# A Nanobody on a Greasy, Charge-Edged Strand Surface: Reading the Interface One Swap at a Time

The target is a VCBS repeat-containing protein from Rhodobacterales; the sequence used here may be one domain of it. The binder is a nanobody, a single antibody domain that reaches its target mainly through three loops, CDR1, CDR2 and CDR3. Every structure and every binding outcome below was computed, not measured in a laboratory.

Target: MRRFALPALMLATTPALADMVGQPLATDLNGDRRAEVFTLQHNGDGSADLSITDTGGRGILAQDIAWIGGPGQEPELGLAPNGSVTLTSKNDSVGRNRWFLTLTIAWRDNAYRVAGYTYTWYDTLDLAAYGVCDINLLTGRGTARIGDAAAQPVTVPRGAPAVTDWKEAAFRLPPACQG

Starting nanobody: QVQLQESGGGLVMTGGSLRLSCAVSGRGFNPLAFAWFRQAPGKEREFVSGMLLKDGSTYSADSVKDRFTISRDKTKNTVYLQMNSLKPEDTAVYYCAALVPWIDSLTGKPFIHLYWGQGTQVTVSS

Predicted starting complex, target first:
Amino acid sequence: MRRFALPALMLATTPALADMVGQPLATDLNGDRRAEVFTLQHNGDGSADLSITDTGGRGILAQDIAWIGGPGQEPELGLAPNGSVTLTSKNDSVGRNRWFLTLTIAWRDNAYRVAGYTYTWYDTLDLAAYGVCDINLLTGRGTARIGDAAAQPVTVPRGAPAVTDWKEAAFRLPPACQG
Amino acid sequence: QVQLQESGGGLVMTGGSLRLSCAVSGRGFNPLAFAWFRQAPGKEREFVSGMLLKDGSTYSADSVKDRFTISRDKTKNTVYLQMNSLKPEDTAVYYCAALVPWIDSLTGKPFIHLYWGQGTQVTVSS
């Protein structure tokens, strides 16, 4: 028990850029004709943080925006053809219930907002039990489809939060989205 | 579009064996899983056996788990159901299914859908 003198330099050598998850994305999301750079960073507690910076070095940090499920299950940024930024997290490797979650990020009311929530799930022990839930957080309206059933409407409280206010664990998935 | 075509069904005696095949065709097709389902006359379609493609793990319903085995030949793009120790209650139409994810090309959003074959009849006689 006399091995507690670890070199402090080993703990101090983890810079923020070394914690980057996936590839950065550059796009003009806020419409100012200058690209912002979107990056995901591992925050050390099983989540990713999203950094959005402009060419002047100004930026925001959205903490704990996406779950990290370990190697091979890291979240990804994407650019939708409609110009929105997507952030997809997943569990496709562990346990009975598997899922993909895509947040759609848009510029509204002078903020980067979580404007869309798309949740896809399946049960590995009953593959006919699967579903898609697609919610517009700007309107609070969406649809849920379970298996071969017709899509049904769902509602959530209106108000797409800013990315800095988004906490995935605090979002209450509508019961119709879970089967 | 993905297409699934079952074959190998037929009449078999109690205690016998049968191997079903499911030929998989289509472009841009990356399934998450394959499964076999069955539907007896007057009953709901039920899960029989499945395979997750990420790690190759398999699962079968309790009623068949020691008798039926799902497998896949990647080179032939074919999924199989080996059925041993057949019983009259195994009589049903057997369906191959594939759970397929895809990204909506307009919105970038993930979707999944379960695709079905047309079915093959298995009849187990006394």

Residues are numbered sequentially along each chain, not by an antibody scheme.

The site poses a mixed chemical problem. Its strands present target aromatics, among them Phe100, Tyr122 and Tyr130, while the neighbouring loops add Leu125, Leu127 and Ala128. Charged residues, including Asp92, Asp134, Arg98 and Arg145, are scattered among them. A binder must cover the greasy surface without leaving its own polar groups stranded, and satisfy charges where it can.

In the starting model, binder CDR3 did much of this work. Leu99 and Ile112 lay against target Tyr122 and Tyr130, Phe111 met Val132, and Lys109 formed a salt bridge with Asp134. CDR1 and CDR2 covered the loops, with Leu32 on Tyr122, Leu52 on Thr124, Tyr59 on Leu125, and Lys54 paired with Asp92. Each round below tested one swap on the working design, the best version so far.

## Round 1: A35R

The first swap, A35R in CDR1, was inferior by the score, and the working design kept Ala35. Binder Ala35 had made only slight contact with target Leu127. Arg35 rested against Leu127 more fully, and its side chain hydrogen-bonded to the backbone of target Thr124. Elsewhere, however, binder Ala33 lost Leu127, Phe37 lost Ala128 and Phe111 lost Val132. A likely reason is that a large, charged side chain disturbed the nonpolar packing around it, costing more than the new hydrogen bond returned.

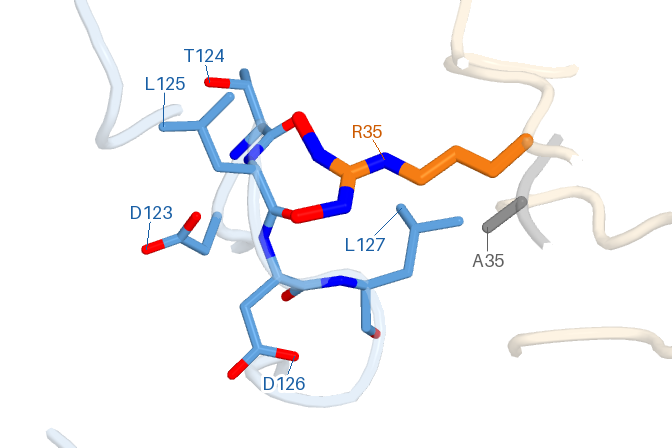
Close-up of A35R, with the old side chain in gray, the new one in orange, and target residues Asp123, Thr124, Leu125, Asp126 and Leu127 in blue. Dashes in these pictures mark polar contacts in a single prediction; the discussion ignores those that don't recur across predictions.

## Round 2: L106V

L106V, in CDR3, ranked about level with the working design and was not carried forward. Leu106 had brushed target Ala80, Pro81 and Asn82. With Val106, the model showed a hydrogen bond between the binder's backbone and that of Asn82, and binder Phe37 reached target Leu127. Neither addition produced a predicted gain. Valine is also nonpolar, only smaller, so the modest change in character may explain the modest effect.

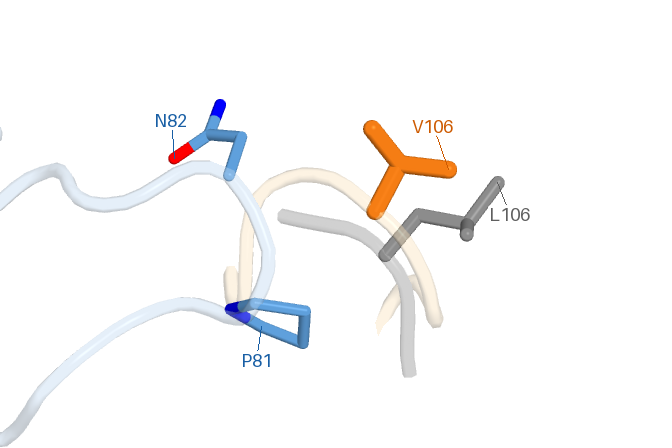
Close-up of L106V beside target residues Pro81 and Asn82.

## Round 3: K54H

In CDR2, K54H made essentially no difference to predicted binding, so Lys54 stayed. That lysine had packed on target Asp92, formed a salt bridge with it, and hydrogen-bonded to Ser93. His54 kept only packing against Ser93. On paper this is a substantial loss, yet the ranking hardly moved. One inference is that the salt bridge contributed little overall, perhaps because pairing charges at a surface also means stripping water from them.

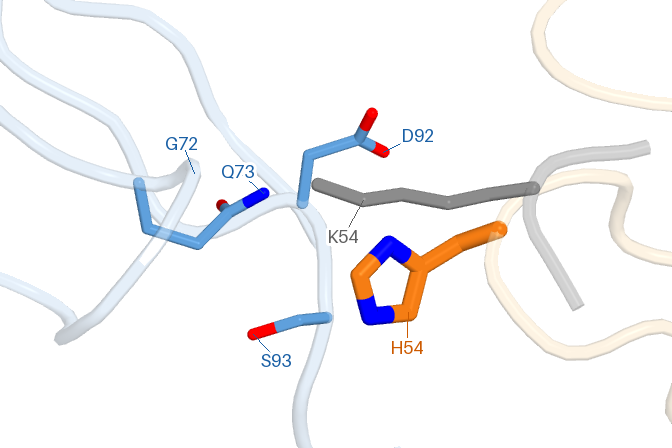
Close-up of K54H with target residues Gly72, Gln73, Asp92 and Ser93.

## Round 4: L106M

L106M returned to the CDR3 position tested in Round 2 and again came out about even; Leu106 was retained. Met106 showed the same backbone-to-backbone hydrogen bond with target Asn82 that Val106 had shown. In addition, binder Ala35 packed on Leu127 and Lys54 on Ser93. Because the bond at Asn82 runs through the backbone, it need not depend strongly on which nonpolar side chain is present, which fits both results here.

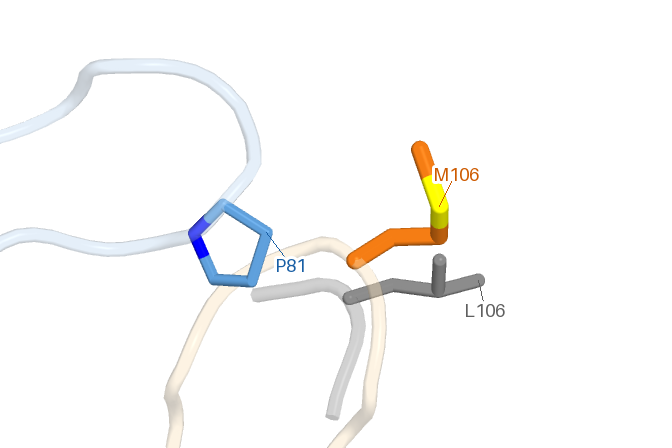
Close-up of L106M beside target residue Pro81.

## Round 5: I112K

Next came I112K in CDR3, and it was predicted to bind far worse. The working design kept Ile112, which lay against target Thr120, Tyr122 and Tyr130. For Lys112 the model could not settle on a trustworthy placement, so there are no new contacts to compare. The chemistry still suggests a reason: lysine carries a positive charge, which is costly to bury among aromatic rings when no partner is available.

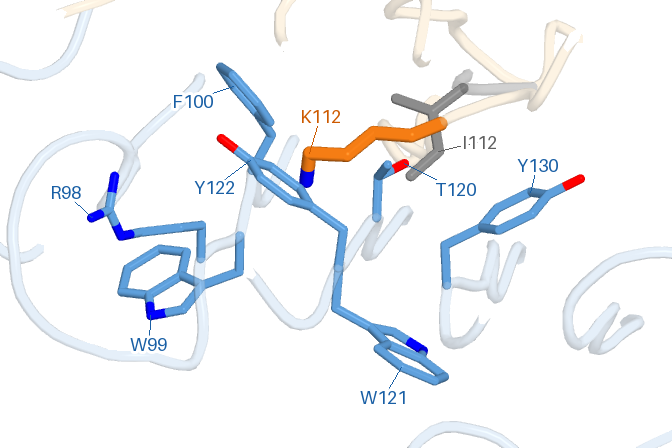
Close-up of I112K, with the variant laid onto the earlier design's pose, near target residues Arg98, Trp99, Phe100, Thr120, Trp121, Tyr122 and Tyr130.

## Round 6: I112Y

I112Y placed an aromatic residue at the same CDR3 position and also ranked far worse, so it was set aside. Aromatic side chains often suit aromatic surfaces, but Tyr112 again left the binding arrangement unresolved, and its contacts cannot be read reliably. Tyrosine is bulkier than isoleucine and carries a hydroxyl group. Either its size or its added polarity may have been unwelcome where Ile112 had met target Thr120, Tyr122 and Tyr130.

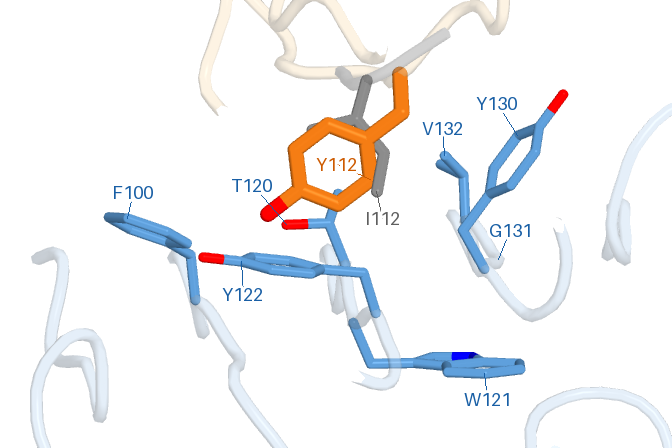
Close-up of I112Y with target residues Phe100, Thr120, Trp121, Tyr122, Tyr130, Gly131 and Val132.

## Round 7: L99P

The swap L99P, near the start of CDR3, was far inferior by the score and did not enter the working design. Leu99 had packed on target Tyr122 and Tyr130, beside the area covered by Ile112. No dependable pose emerged for the proline version. Proline has a smaller nonpolar side chain and a ring that restricts the backbone, so it probably disturbed the loop as well as reducing coverage of the two tyrosines.

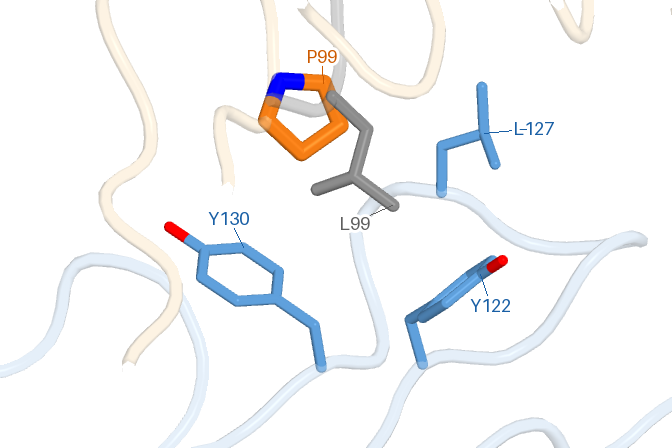
Close-up of L99P with target residues Tyr122, Leu127 and Tyr130.

## Round 8: L52N

L52N, in CDR2, ranked worse, and Leu52 remained in place. Both leucine and asparagine packed on target Thr124. The variant even gained contacts elsewhere: binder Ala35 and Leu114 met Leu127, and binder Asp55 formed a salt bridge with target Arg98. The contact list therefore does not account for the decline. A tentative reason is that asparagine gives up leucine's nonpolar surface and brings a polar amide that gained no listed hydrogen bond.

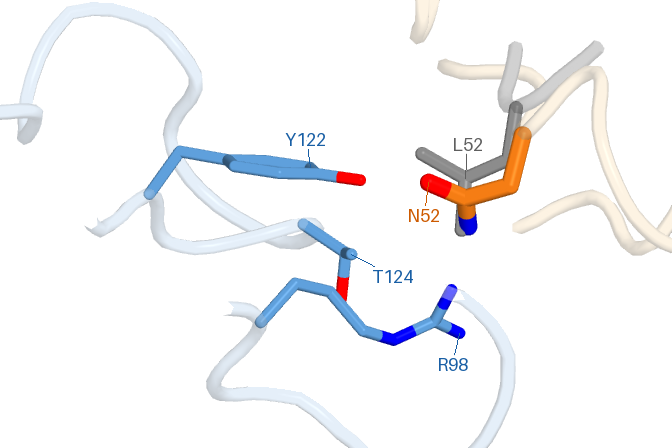
Close-up of L52N with target residues Arg98, Tyr122 and Thr124.

## Round 9: Y59H

With Y59H, in CDR2, the nanobody was predicted to bind better, and His59 joined the working design. Tyr59 had packed on target Leu125, and His59 did the same. The other listed gain was distant, with framework residue Phe37 now packing on Leu127. Histidine is smaller than tyrosine but still has a flat aromatic ring, so it may cover Leu125 adequately with less bulk. The preserved contact alone does not show why it should be superior.

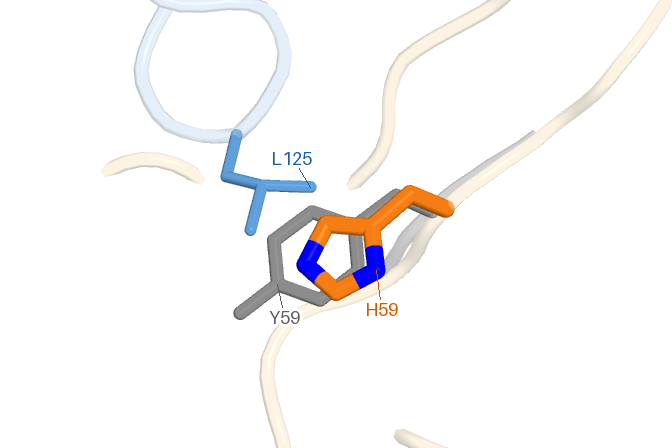
Close-up of Y59H beside target residue Leu125.

## Round 10: H113F

Tested on the version carrying His59, H113F in CDR3 ranked about the same, and His113 was kept. In the working design's model, His113 touched target Tyr130 and Arg145 only lightly; the hydrogen bond to Arg145 seen at the start was no longer listed. Phe113 packed more firmly on Arg145. Phenylalanine can cover the nonpolar part of an arginine side chain but cannot satisfy its charge, which may be why the extra contact brought no clear benefit.

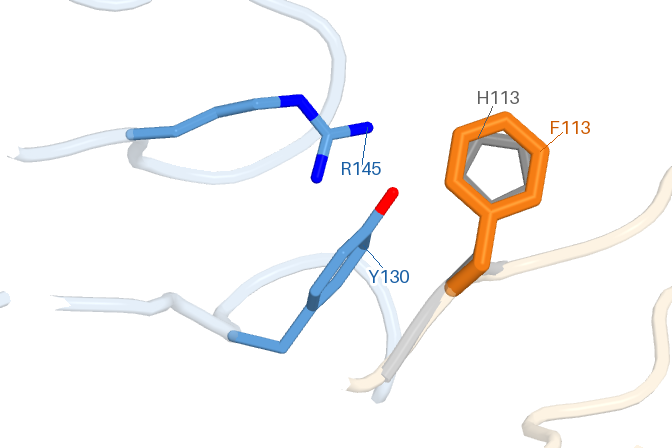
Close-up of H113F with target residues Tyr130 and Arg145.

## Round 11: K109Q

K109Q, in CDR3, was inferior by the score, leaving Lys109 in the working design. The lysine packed on target Thr118 and formed a salt bridge with Asp134. Gln109 instead hydrogen-bonded to Thr118, and binder Pro110 began to pack there too. The salt bridge disappeared, as did the backbone hydrogen bond between binder Leu106 and target Asn82. Glutamine is polar but uncharged, so losing the charge pairing with Asp134 is a plausible cause of the weaker prediction.

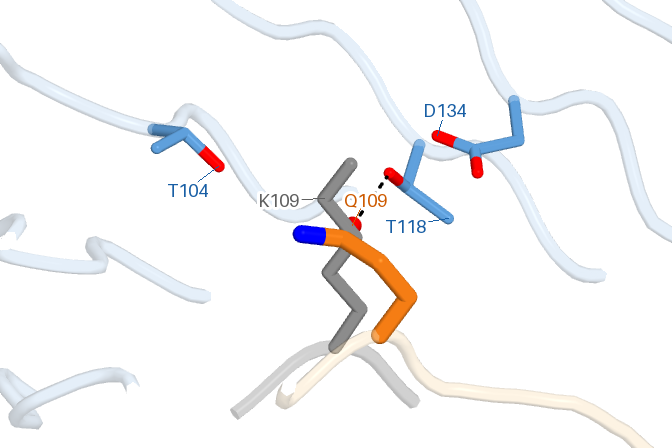
Close-up of K109Q with target residues Thr104, Thr118 and Asp134.

## Round 12: L32M

The CDR1 swap L32M was predicted to bind worse, so Leu32 stayed. Both side chains packed on target Phe100 and Tyr122, making this a subtle replacement of one nonpolar residue by another. The listed loss lay nearby, where binder Leu99 no longer packed on Tyr130. Methionine is longer and more flexible than leucine, and perhaps fits less neatly beside its neighbours, though the contacts give only limited support for that reading.

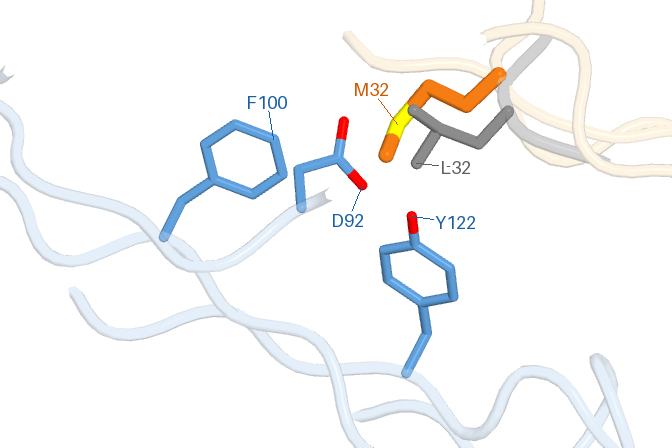
Close-up of L32M with target residues Asp92, Phe100 and Tyr122.

## Round 13: L106F

L106F gave no meaningful change in rank, and the working design retained Leu106. The backbone-to-backbone hydrogen bond with target Asn82 was present before and after. Phe106 added packing of its side chain on Asn82. That residue is polar, so a larger nonpolar group may have little to gain there, consistent with the level results for valine and methionine at this CDR3 position.

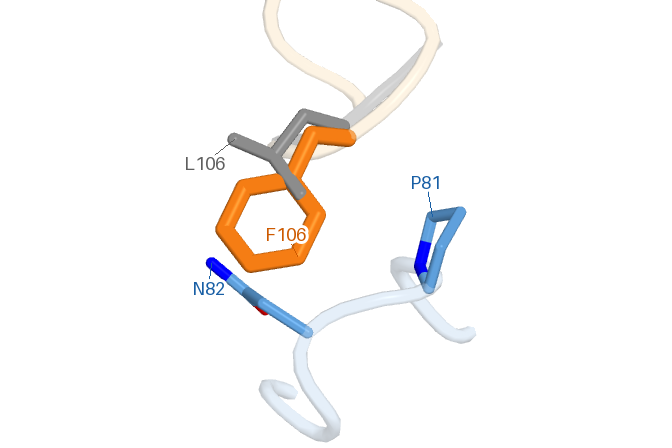
Close-up of L106F with target residues Pro81 and Asn82.

## Round 14: I112S

At CDR3 position 112, I112S ranked far worse and was not adopted. Ile112 had packed on target Thr120, Tyr122 and Tyr130; Ser112 made only faint contact with Tyr130 and Arg145. Binder Pro110 gained packing on Thr118, but Phe37 lost Leu127 and the backbone hydrogen bond from Leu106 to Asn82 vanished. Serine is small and polar, so it probably left the aromatic surface poorly covered.

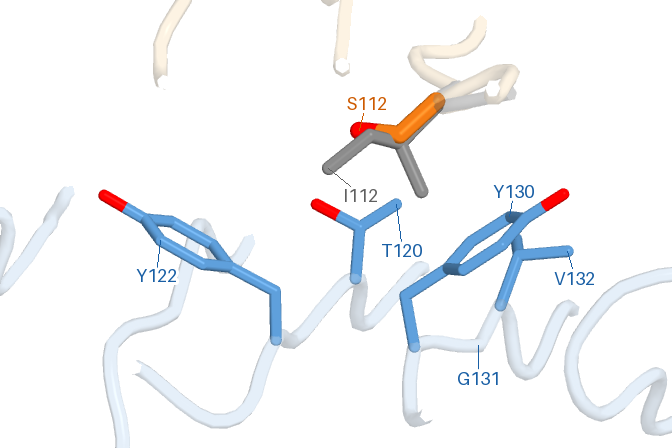
Close-up of I112S with target residues Thr120, Tyr122, Tyr130, Gly131 and Val132.

## Round 15: L99F

L99F, in CDR3, was predicted to bind far worse, and Leu99 was kept. Phe99 still packed on target Tyr130, but exchanged Tyr122 for Leu127. Binder Phe47 also moved onto Leu127, while Ala33 lost that residue, Leu114 lost Ala128, and Leu106 lost its backbone hydrogen bond with Asn82. Phenylalanine is nonpolar, so greasiness alone was evidently not enough. Its larger, rigid ring may have forced the surrounding contacts to rearrange.

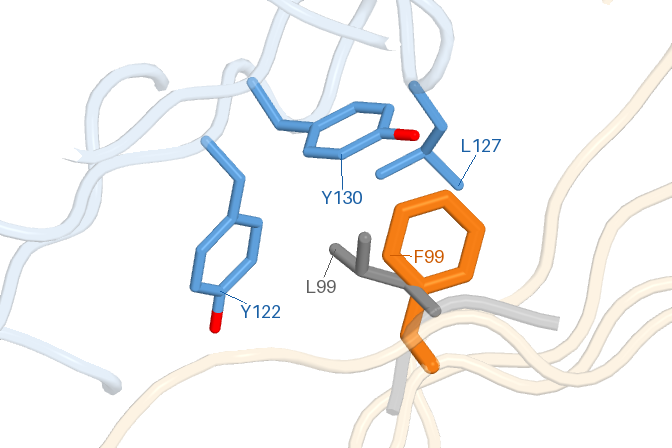
Close-up of L99F with target residues Tyr122, Leu127 and Tyr130.

## Round 16: K54N

K54N, in CDR2, left the predicted ranking about where it was, so Lys54 remained. In the current model, Lys54 hydrogen-bonded to target Ser93. The side chain of Asn54 instead hydrogen-bonded to the backbone of Asp92, while the distant bond between Leu106 and Asn82 was lost. One polar contact replaced another, which may explain the near-even result. As with histidine earlier, a positive charge here did not appear essential.

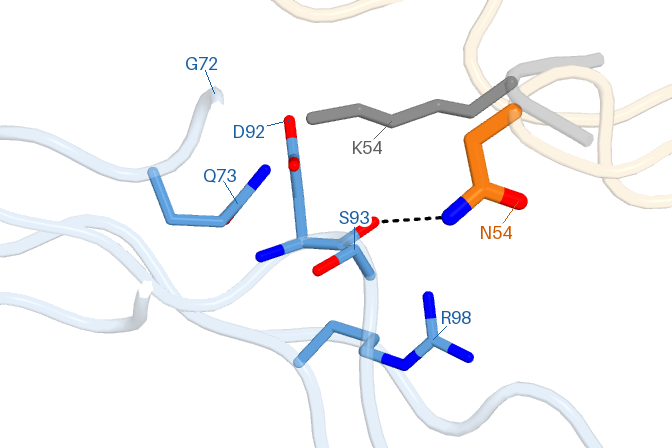
Close-up of K54N with target residues Gly72, Gln73, Asp92, Ser93 and Arg98.

## Round 17: T107A

The CDR3 swap T107A ranked worse and was not carried forward. Thr107 had only grazed target Ala80, Asn82 and Thr86, and Ala107 touched the same three residues just as lightly. No other contact changes were listed. Alanine lacks threonine's hydroxyl and some of its bulk, but the contacts do not explain why that mattered.

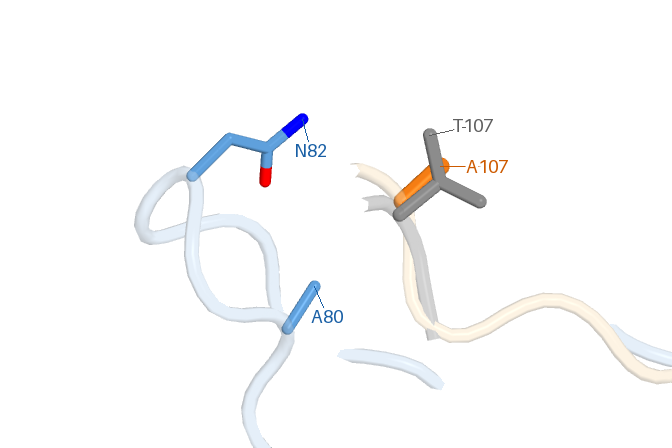
Close-up of T107A with target residues Ala80 and Asn82.

## Round 18: P101L

P101L, in CDR3, was superior by the score, and Leu101 entered the working design alongside His59. Pro101 had made no lasting contact with the target. Leu101 packed on target Phe100, and binder Pro110 gained packing on Thr120, although Phe37 lost Leu127. The likeliest reason is that leucine's larger nonpolar side chain put an idle position to use against an exposed aromatic ring.

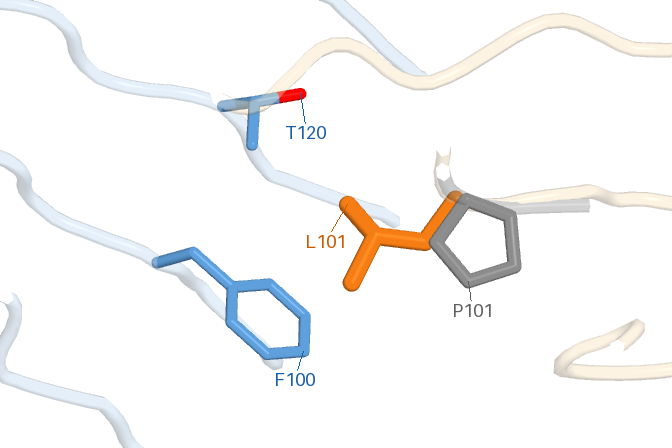
Close-up of P101L with target residues Phe100 and Thr120.

## The best design

The version from Round 18 was the overall best. It carries two swaps, Y59H and P101L, and is predicted to bind far better than the starting nanobody.

Best nanobody: QVQLQESGGGLVMTGGSLRLSCAVSGRGFNPLAFAWFRQAPGKEREFVSGMLLKDGSTHSADSVKDRFTISRDKTKNTVYLQMNSLKPEDTAVYYCAALVLWIDSLTGKPFIHLYWGQGTQVTVSS

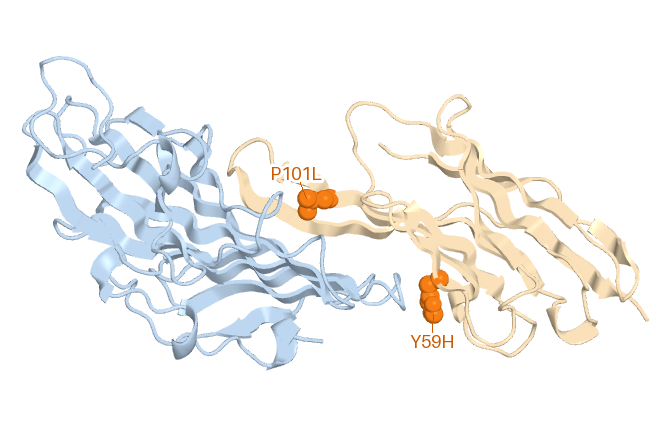
The whole final complex, with the target in pale blue, the binder in pale orange, and the side chains that differ from the start shown as orange spheres.

## What this target wants from a binder

The predictions favor a well-fitted nonpolar core in CDR3. At position 112, isoleucine suited the patch formed by target Thr120, Tyr122 and Tyr130; lysine, tyrosine and serine were all far worse. At position 99, leucine was strongly preferred over both proline and phenylalanine. The lesson is to match shape as well as greasiness, and to avoid charge, added polarity or unsuitable bulk in this core.

Around it, nonpolar side chains still need care. Leucine was favored over methionine at 32 and over asparagine at 52, while arginine was unfavorable at 35. Leucine at 101 was favored over proline, probably because it covers target Phe100. Histidine at 59 was favored over tyrosine facing Leu125, though the reason remains uncertain.

For charge, the predictions favor lysine at 109, where it can pair with target Asp134; glutamine was worse. Lysine at 54 looked replaceable, since histidine and asparagine performed about equally. Position 106 accepted leucine, valine, methionine or phenylalanine, and position 113 accepted histidine or phenylalanine. Threonine at 107 is best kept, even though its contacts do not reveal why.

For a next design, the predictions favor protecting Leu99, Ile112 and Lys109, keeping the gains at 59 and 101, and exploring more freely at 54, 106 and 113. They also caution against counting contacts: several swaps gained some and still ranked no better.